# Minibinder variants against a Shewanella STAS domain-containing protein

Target sequence: MAVQVERKANFLILTFSDELNIFTVREHWEVLMALRGEPVSQLLVDVSAVTDLDTAGIQLLAWFCHQLPVEESRQFLGGDNPVVSRLVTLFSPEAPSLAAWLGNQETQ

Starting minibinder: QFTIEIFKRFMERAVEEAVEKSKTRDKKETAERILEAIVSFVFFWFDLSPEEKKKIKKLEEEFVDRIKDENYSLDEVRDIAREFVDKVIDLLES

This is the structural model for those sequences.
Amino acid sequence: MAVQVERKANFLILTFSDELNIFTVREHWEVLMALRGEPVSQLLVDVSAVTDLDTAGIQLLAWFCHQLPVEESRQFLGGDNPVVSRLVTLFSPEAPSLAAWLGNQETQ
Amino acid sequence: QFTIEIFKRFMERAVEEAVEKSKTRDKKETAERILEAIVSFVFFWFDLSPEEKKKIKKLEEEFVDRIKDENYSLDEVRDIAREFVDKVIDLLES
Repeated sequence: MAVQVERKANFLILTFSDELNIFTVREHWEVLMALRGEPVSQLLVDVSAVTDLDTAGIQLLAWFCHQLPVEESRQFLGGDNPVVSRLVTLFSPEAPSLAAWLGNQETQ
Repeated sequence: QFTIEIFKRFMERAVEEAVEKSKTRDKKETAERILEAIVSFVFFWFDLSPEEKKKIKKLEEEFVDRIKDENYSLDEVRDIAREFVDKVIDLLES
């Protein structure tokens, strides 16, 4: 199922559920295309309901840290989801401060 | 830094993971989905010119045509996908 997009006041809320992997990333990108080019004040990305995540999914999430301009804050919900936390650990050697990629990376 | 080199390594890992997950799946469809995903990442991750996008789409079409004409093993899905990543990287670096 493609990412659910919700706008509340100054928040852009993105909720991923079920599979976020190489087989589903295209459908997610098709929804996210409309977000390119305009700054967002506050971004909330929720991965707590993700049941399958792979390296392609991690790379999609990293896009929010590198390519989407966010003016005030980025928040990440579901970092304690075992599906997510295991992959963050696995990517530490290739991408220093991977936790920063998924949260507040500008400080590293 | 997050560069073409890091992007390549991430895509290579994603391909390996997809191949592993596809052991019980249609190999042709799996290869096609992998190619589509790679193009999606390239288009969204990099700020490409219309000409660069056209070259990458043409390359994707060529690889899809190869897939349609052959029976594929898991090793062949992997090889095709890795070759595609390498060729896309070459285009990005040219």

All structures and effects on binding are computed predictions, not measurements.

1. The first trial makes the binder swaps K21->V, E36->F and F44->L. K21 and E36 form salt bridges with target D52 and R26, respectively, while F44 lies against target W29 and M33. The swaps produce weaker predicted binding, so the start remains the parent, the best design so far. Both bridges vanish, and L44 trades target M33 for W63. Lost charge pairing may contribute, but no swap is isolated.

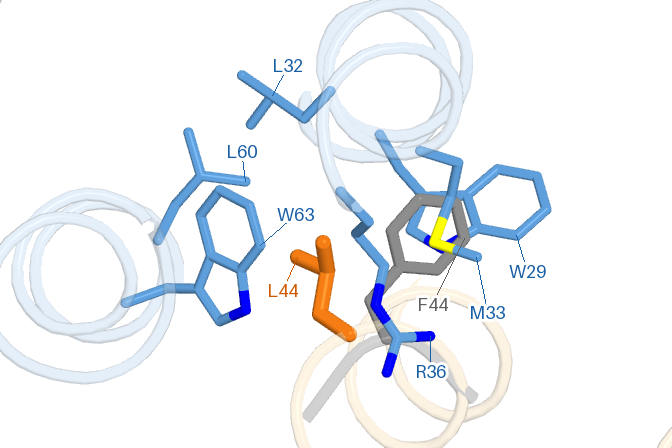
F44->L near target W29, M33 and W63, with the old side chain gray, the new one orange and target residues blue. Throughout, dashed lines are the polar contacts of just the one model drawn; the description keeps to bonds found in a majority of the models.

2. This trial combines F2->W, I6->L, F10->W and A37->G. F2 grazes the target, I6 has no stable contact, F10 meets target T55, Q59 and F91, and A37 touches target I22. Judged against the parent, the variant's predicted hold is looser. W10 gains target I58 and A95 but leaves F91, and packing on target I22 thins, perhaps because glycine destabilizes the binder's second helix.

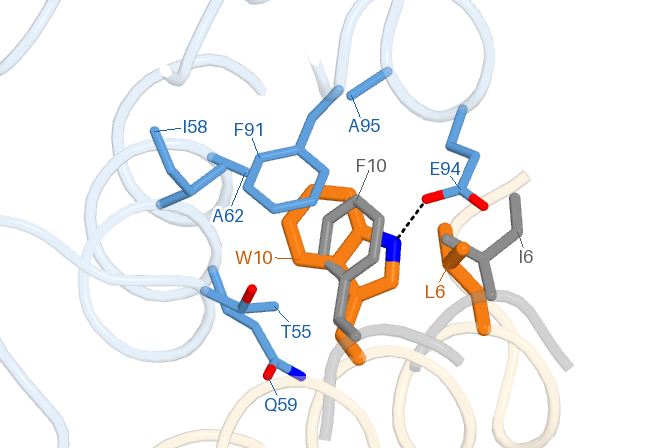
F10->W and I6->L with target T55, I58, Q59 and F91.

3. A14->I enlarges a first-helix residue facing target T55 and A56. Due to this swap, the modelled interaction is reinforced, and the variant becomes the parent. I14 keeps the same partners and probably fills the space beside them more completely. Elsewhere, binder W45 gains a hydrogen bond to target Q59.

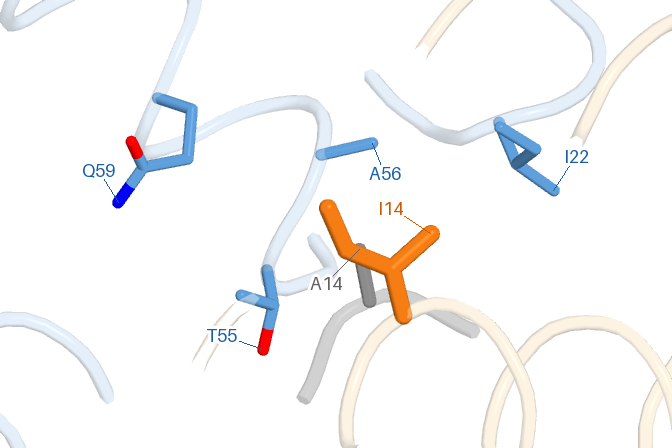
A14->I beside target T55 and A56.

4. E36->Q removes the second-helix charge that pairs with target R26. Placed in the parent, it seems strongly unfavorable to predicted binding. Q36 still hydrogen-bonds to that arginine, but binder W45 loses its bond to target Q59. In this parent, a neutral amide apparently cannot replace the salt bridge.

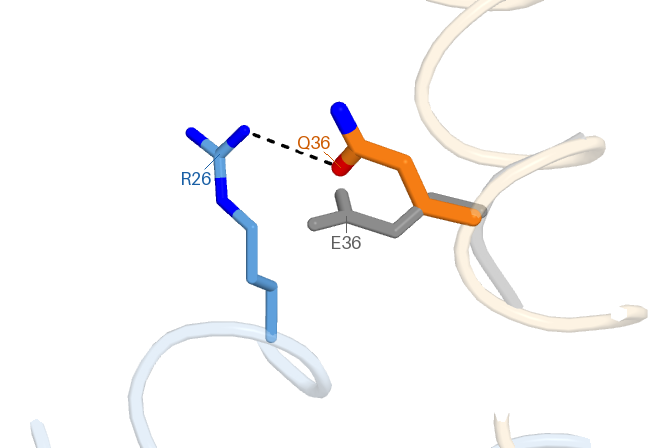
E36->Q beside target R26.

5. F41->H alters a second-helix ring resting on target W29, A56 and Q59. The prediction reads as a loss for binding. Of these partners, H41 keeps only Q59, suggesting that a polar ring suits this largely nonpolar patch poorly.

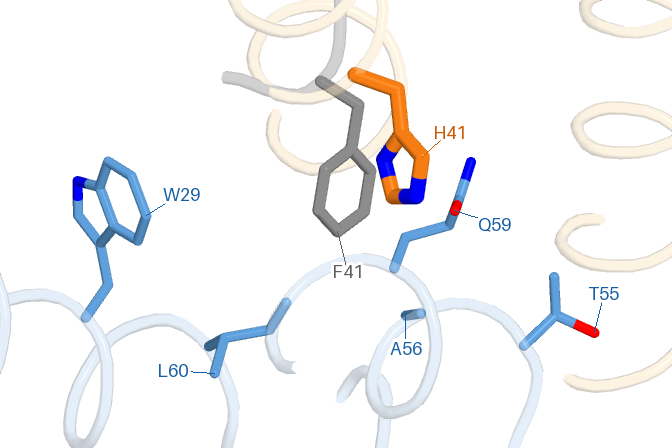
F41->H among target W29, A56, Q59 and L60.

6. S40->A removes the hydroxyl from a residue against target W29. The change seems to hurt predicted binding. A40 hardly reaches the tryptophan, so it is probably too small for this site.

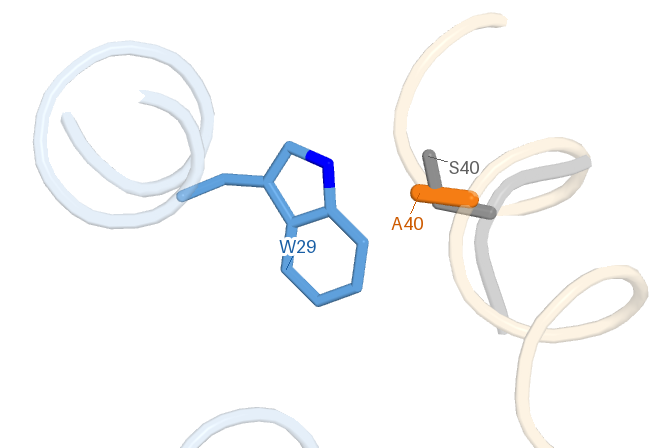
S40->A beside target W29.

7. R33->Q replaces a second-helix arginine that lies on target F23, hydrogen-bonds to its backbone and pairs with target E27. What it produces is much weaker predicted binding. The binder can no longer be placed reliably, likely because the shorter, neutral glutamine cannot supply this combination of contacts.

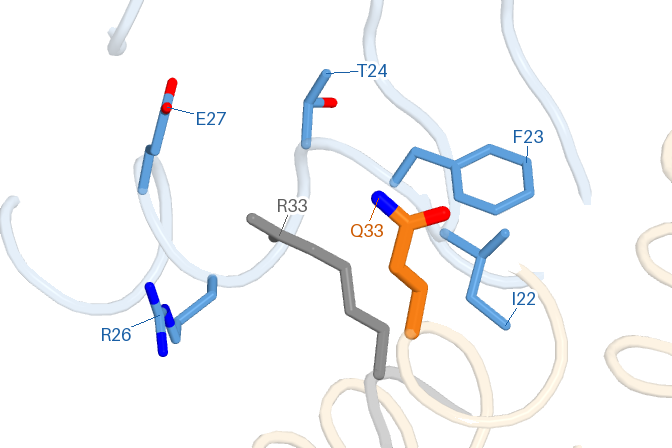
R33->Q near target F23, R26 and E27.

8. I6->V, I14->H, R33->H and E36->D come together. I6 grazes target E94, I14 meets target T55 and A56, and R33 and E36 pair with target E27 and R26. Relative to the parent, the predicted hold is far looser. No dependable pose emerges. Losing R33 could be enough, given trial 7, although the other swaps may contribute.

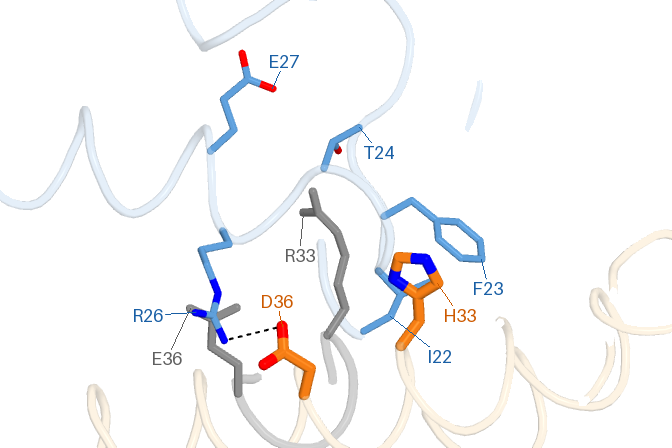
R33->H and E36->D near target F23, R26 and E27.

9. This trial makes I14->Y, K21->N, S40->F and W45->I. The old residues engage, in order, target T55 and A56; F23 and D52; W29; and Q59, A62 and H66. Due to these swaps, the modelled interaction is severely undermined. The binding arrangement becomes uncertain. The new rings may crowd the interface, but there are no contacts to confirm this.

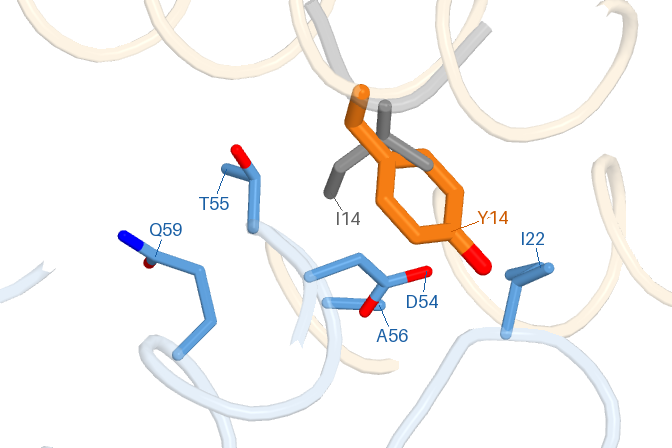
I14->Y near target T55 and A56, with the variant laid onto the parent's pose.

10. F2->I, E17->Q and R25->F are combined. F2 brushes target Q59, E17 hydrogen-bonds to the backbone and side chain of target T55, and loop residue R25 pairs with target E19 while touching F23. In the parent, the set seems highly unfavorable to predicted binding. No reliable complex results, plausibly because the polar contacts of E17 or R25 help position the binder.

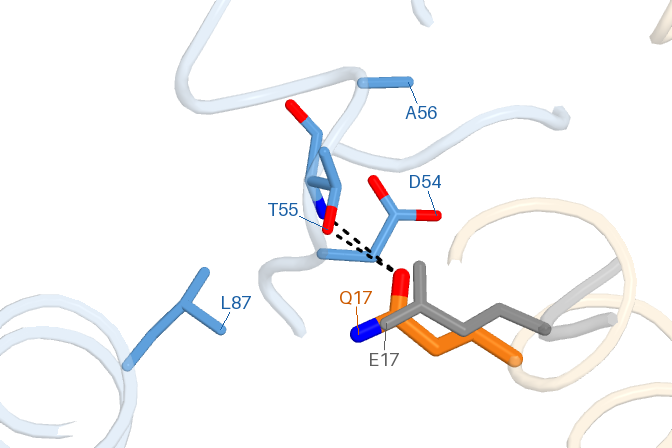
E17->Q near target D54, T55 and A56.

11. E36->Q, S40->I and F44->E all lie on the second helix. E36 pairs with target R26, S40 touches target W29, and F44 now meets target A62, W63 and Q67. The set amounts to a predicted gain for binding and is carried forward. I40 spans target R26 and W29, while E44 forms a salt bridge with target R36 and still touches W63. Since E36->Q alone is harmful, one or both of the other swaps probably compensate.

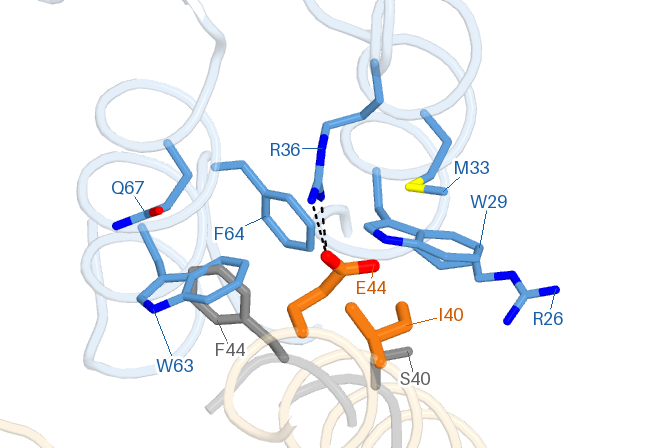
F44->E and S40->I with target R26, W29, R36 and W63.

12. K21->N shortens a first-helix residue that touches target F23 and pairs with target D52. The change seems to do little to predicted binding, and the parent stays. N21 loses the bridge and only grazes the ring, suggesting that these contacts are dispensable here.

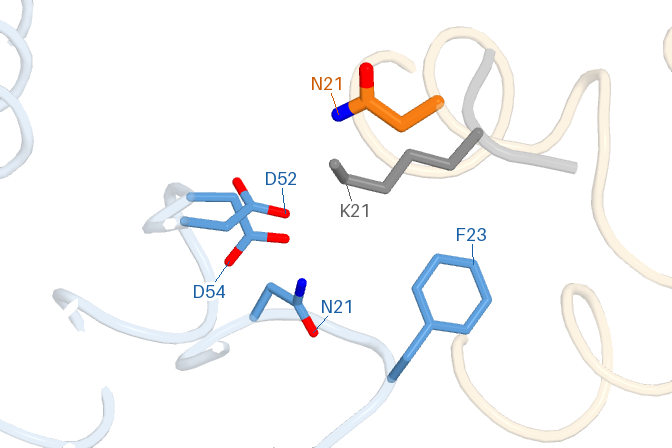
K21->N near target F23 and D52.

13. The swaps are R25->H, R33->T, I34->V and F41->V. The arginines contact target F23 and pair with target E19 and E27, I34 brushes target I22, and F41 covers target A56, Q59 and L60. Together they produce much weaker predicted binding. Both salt bridges disappear, as does that of binder E44, and V41 reaches only target Q59. Lost charge pairing and reduced packing may both matter.

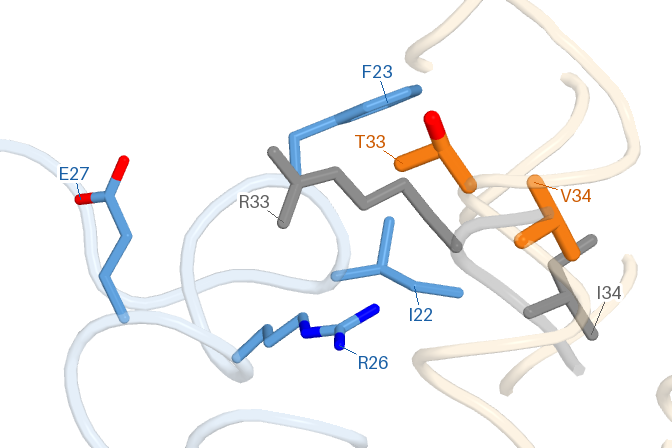
R33->T and I34->V near target I22, F23 and E27.

14. This trial makes R9->Q, I14->K, A18->N and T30->F. R9 skims target E94, I14 meets target T55 and A56, and A18 and T30 touch target I22 and F23, respectively. Judged against the parent, the predicted hold is much looser. No trustworthy pose remains. Burying a lysine at position 14 is one possible cause.

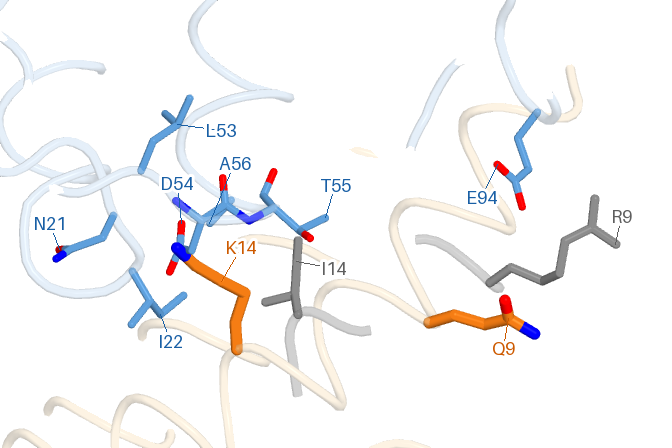
I14->K and R9->Q with target T55, A56 and E94, the variant superimposed on the parent's pose.

15. K21->M, I40->V and F41->L are tried together. K21 contacts target F23 and D52, I40 spans target R26 and W29, and F41 covers target A56, Q59 and L60. The modelled interaction is essentially undisturbed, and the parent is kept. M21 lies against target I22, F23 and D54, V40 keeps both partners, and L41 loses only target L60. Retaining nonpolar bulk at 40 and 41 probably preserves enough packing.

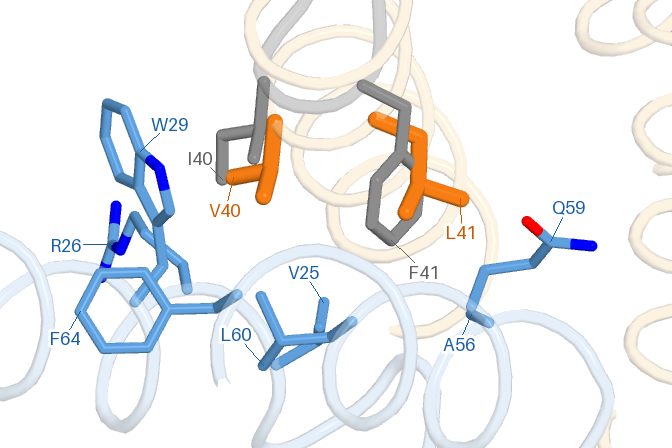
F41->L and I40->V among target R26, W29, A56 and Q59.

16. This trial combines F2->M, I38->V, W45->L and V64->I. F2 touches target W63, W45 rests on target Q59 and W63, and I38 and V64 have no lasting target contact. Placed in the parent, the set seems favorable to predicted binding, and it is carried forward. L45 keeps both partners, M2 only brushes target Q59, and binder E44 gains contact with target W29. Smaller side chains may ease the fit around target W63, but the contacts do not clearly explain the gain.

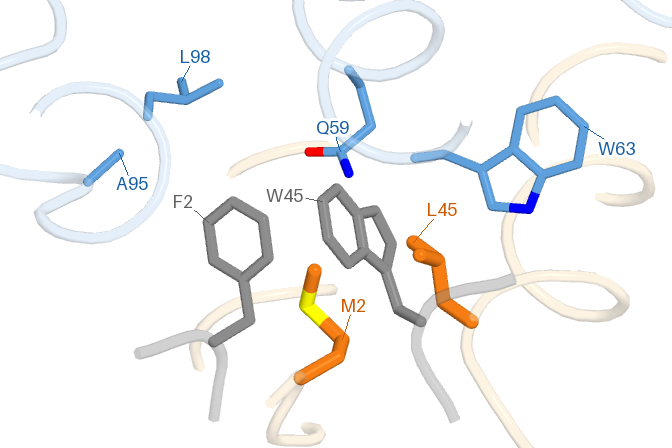
W45->L and F2->M near target Q59 and W63.

17. The swaps are E17->P, A18->Q, R33->K and I34->L. E17 hydrogen-bonds to target T55, A18 touches target I22, I34 grazes it, and R33 engages target I22, F23 and E27. The prediction reads as a large loss for binding. The binder has no well-defined placement. Proline would remove the hydrogen bonds and may distort the first helix, while lysine may not reproduce arginine's contacts.

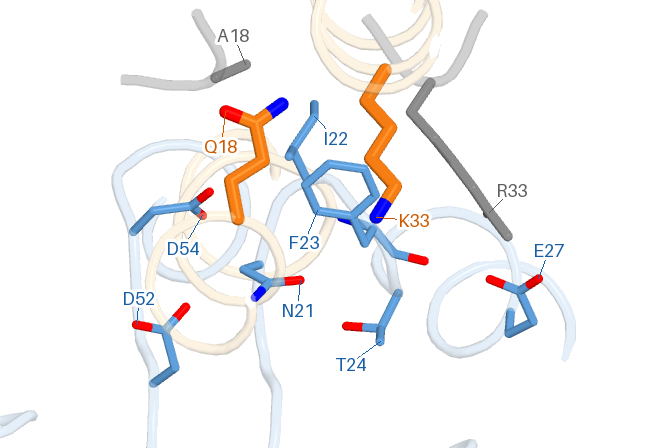
R33->K and A18->Q near target I22, F23 and E27, with the variant overlaid on the parent's pose.

18. R66->K alters a third-helix residue with no stable target contact. The change seems to do essentially nothing to predicted binding and is not kept. K66 also stays off the interface, which likely explains the result.

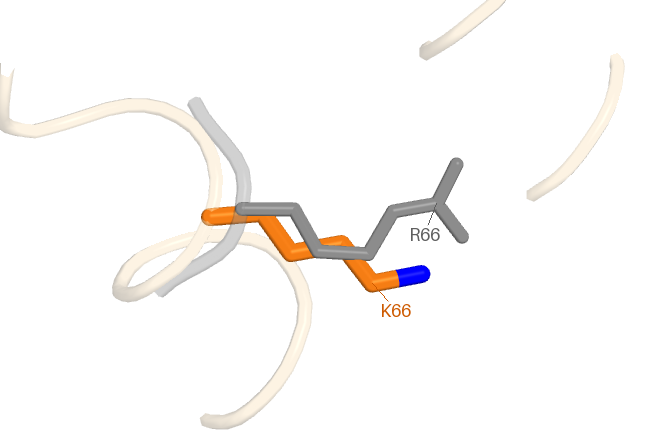
R66->K, with no target residue close enough to draw.

The best design comes from trial 16 and is predicted to bind far better than the start, with a confidently modelled interface. It carries F2->M, A14->I, E36->Q, I38->V, S40->I, F44->E, W45->L and V64->I.

Final sequence: QMTIEIFKRFMERIVEEAVEKSKTRDKKETAERILQAVVIFVFELFDLSPEEKKKIKKLEEEFIDRIKDENYSLDEVRDIAREFVDKVIDLLES

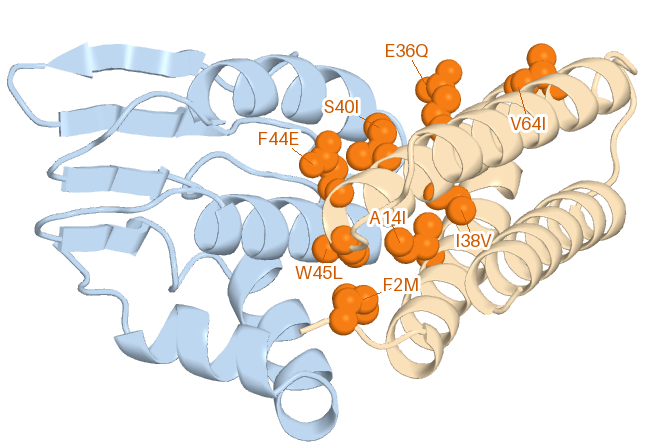
The final complex, with the target pale blue, the binder pale orange and side chains differing from the start as orange spheres.

Against this target, the predictions favor two helices that combine nonpolar packing with specific polar contacts. On the first, isoleucine at 14 suits target T55 and A56, flanked by binder F10 on target Q59 and F91 and by binder E17, which hydrogen-bonds to target T55. On the second, arginine at 33 engages target F23 and E27. Position 40 favors isoleucine or valine against target W29, and 41 accepts phenylalanine or leucine. Glutamate at 44 pairs with target R36, and leucine at 45 meets target Q59 and W63, although these choices at 40 to 45 rest mostly on combined swaps.

The predictions disfavor replacing binder R33, shrinking 40 to alanine, placing histidine at 41, or neutralizing 36 without accompanying changes along its helix. Aromatic or charged residues at 14, and replacements of E17 or R25, appear only in combinations predicted to bind much more weakly, so they warrant caution. Binder position 21 appears more tolerant.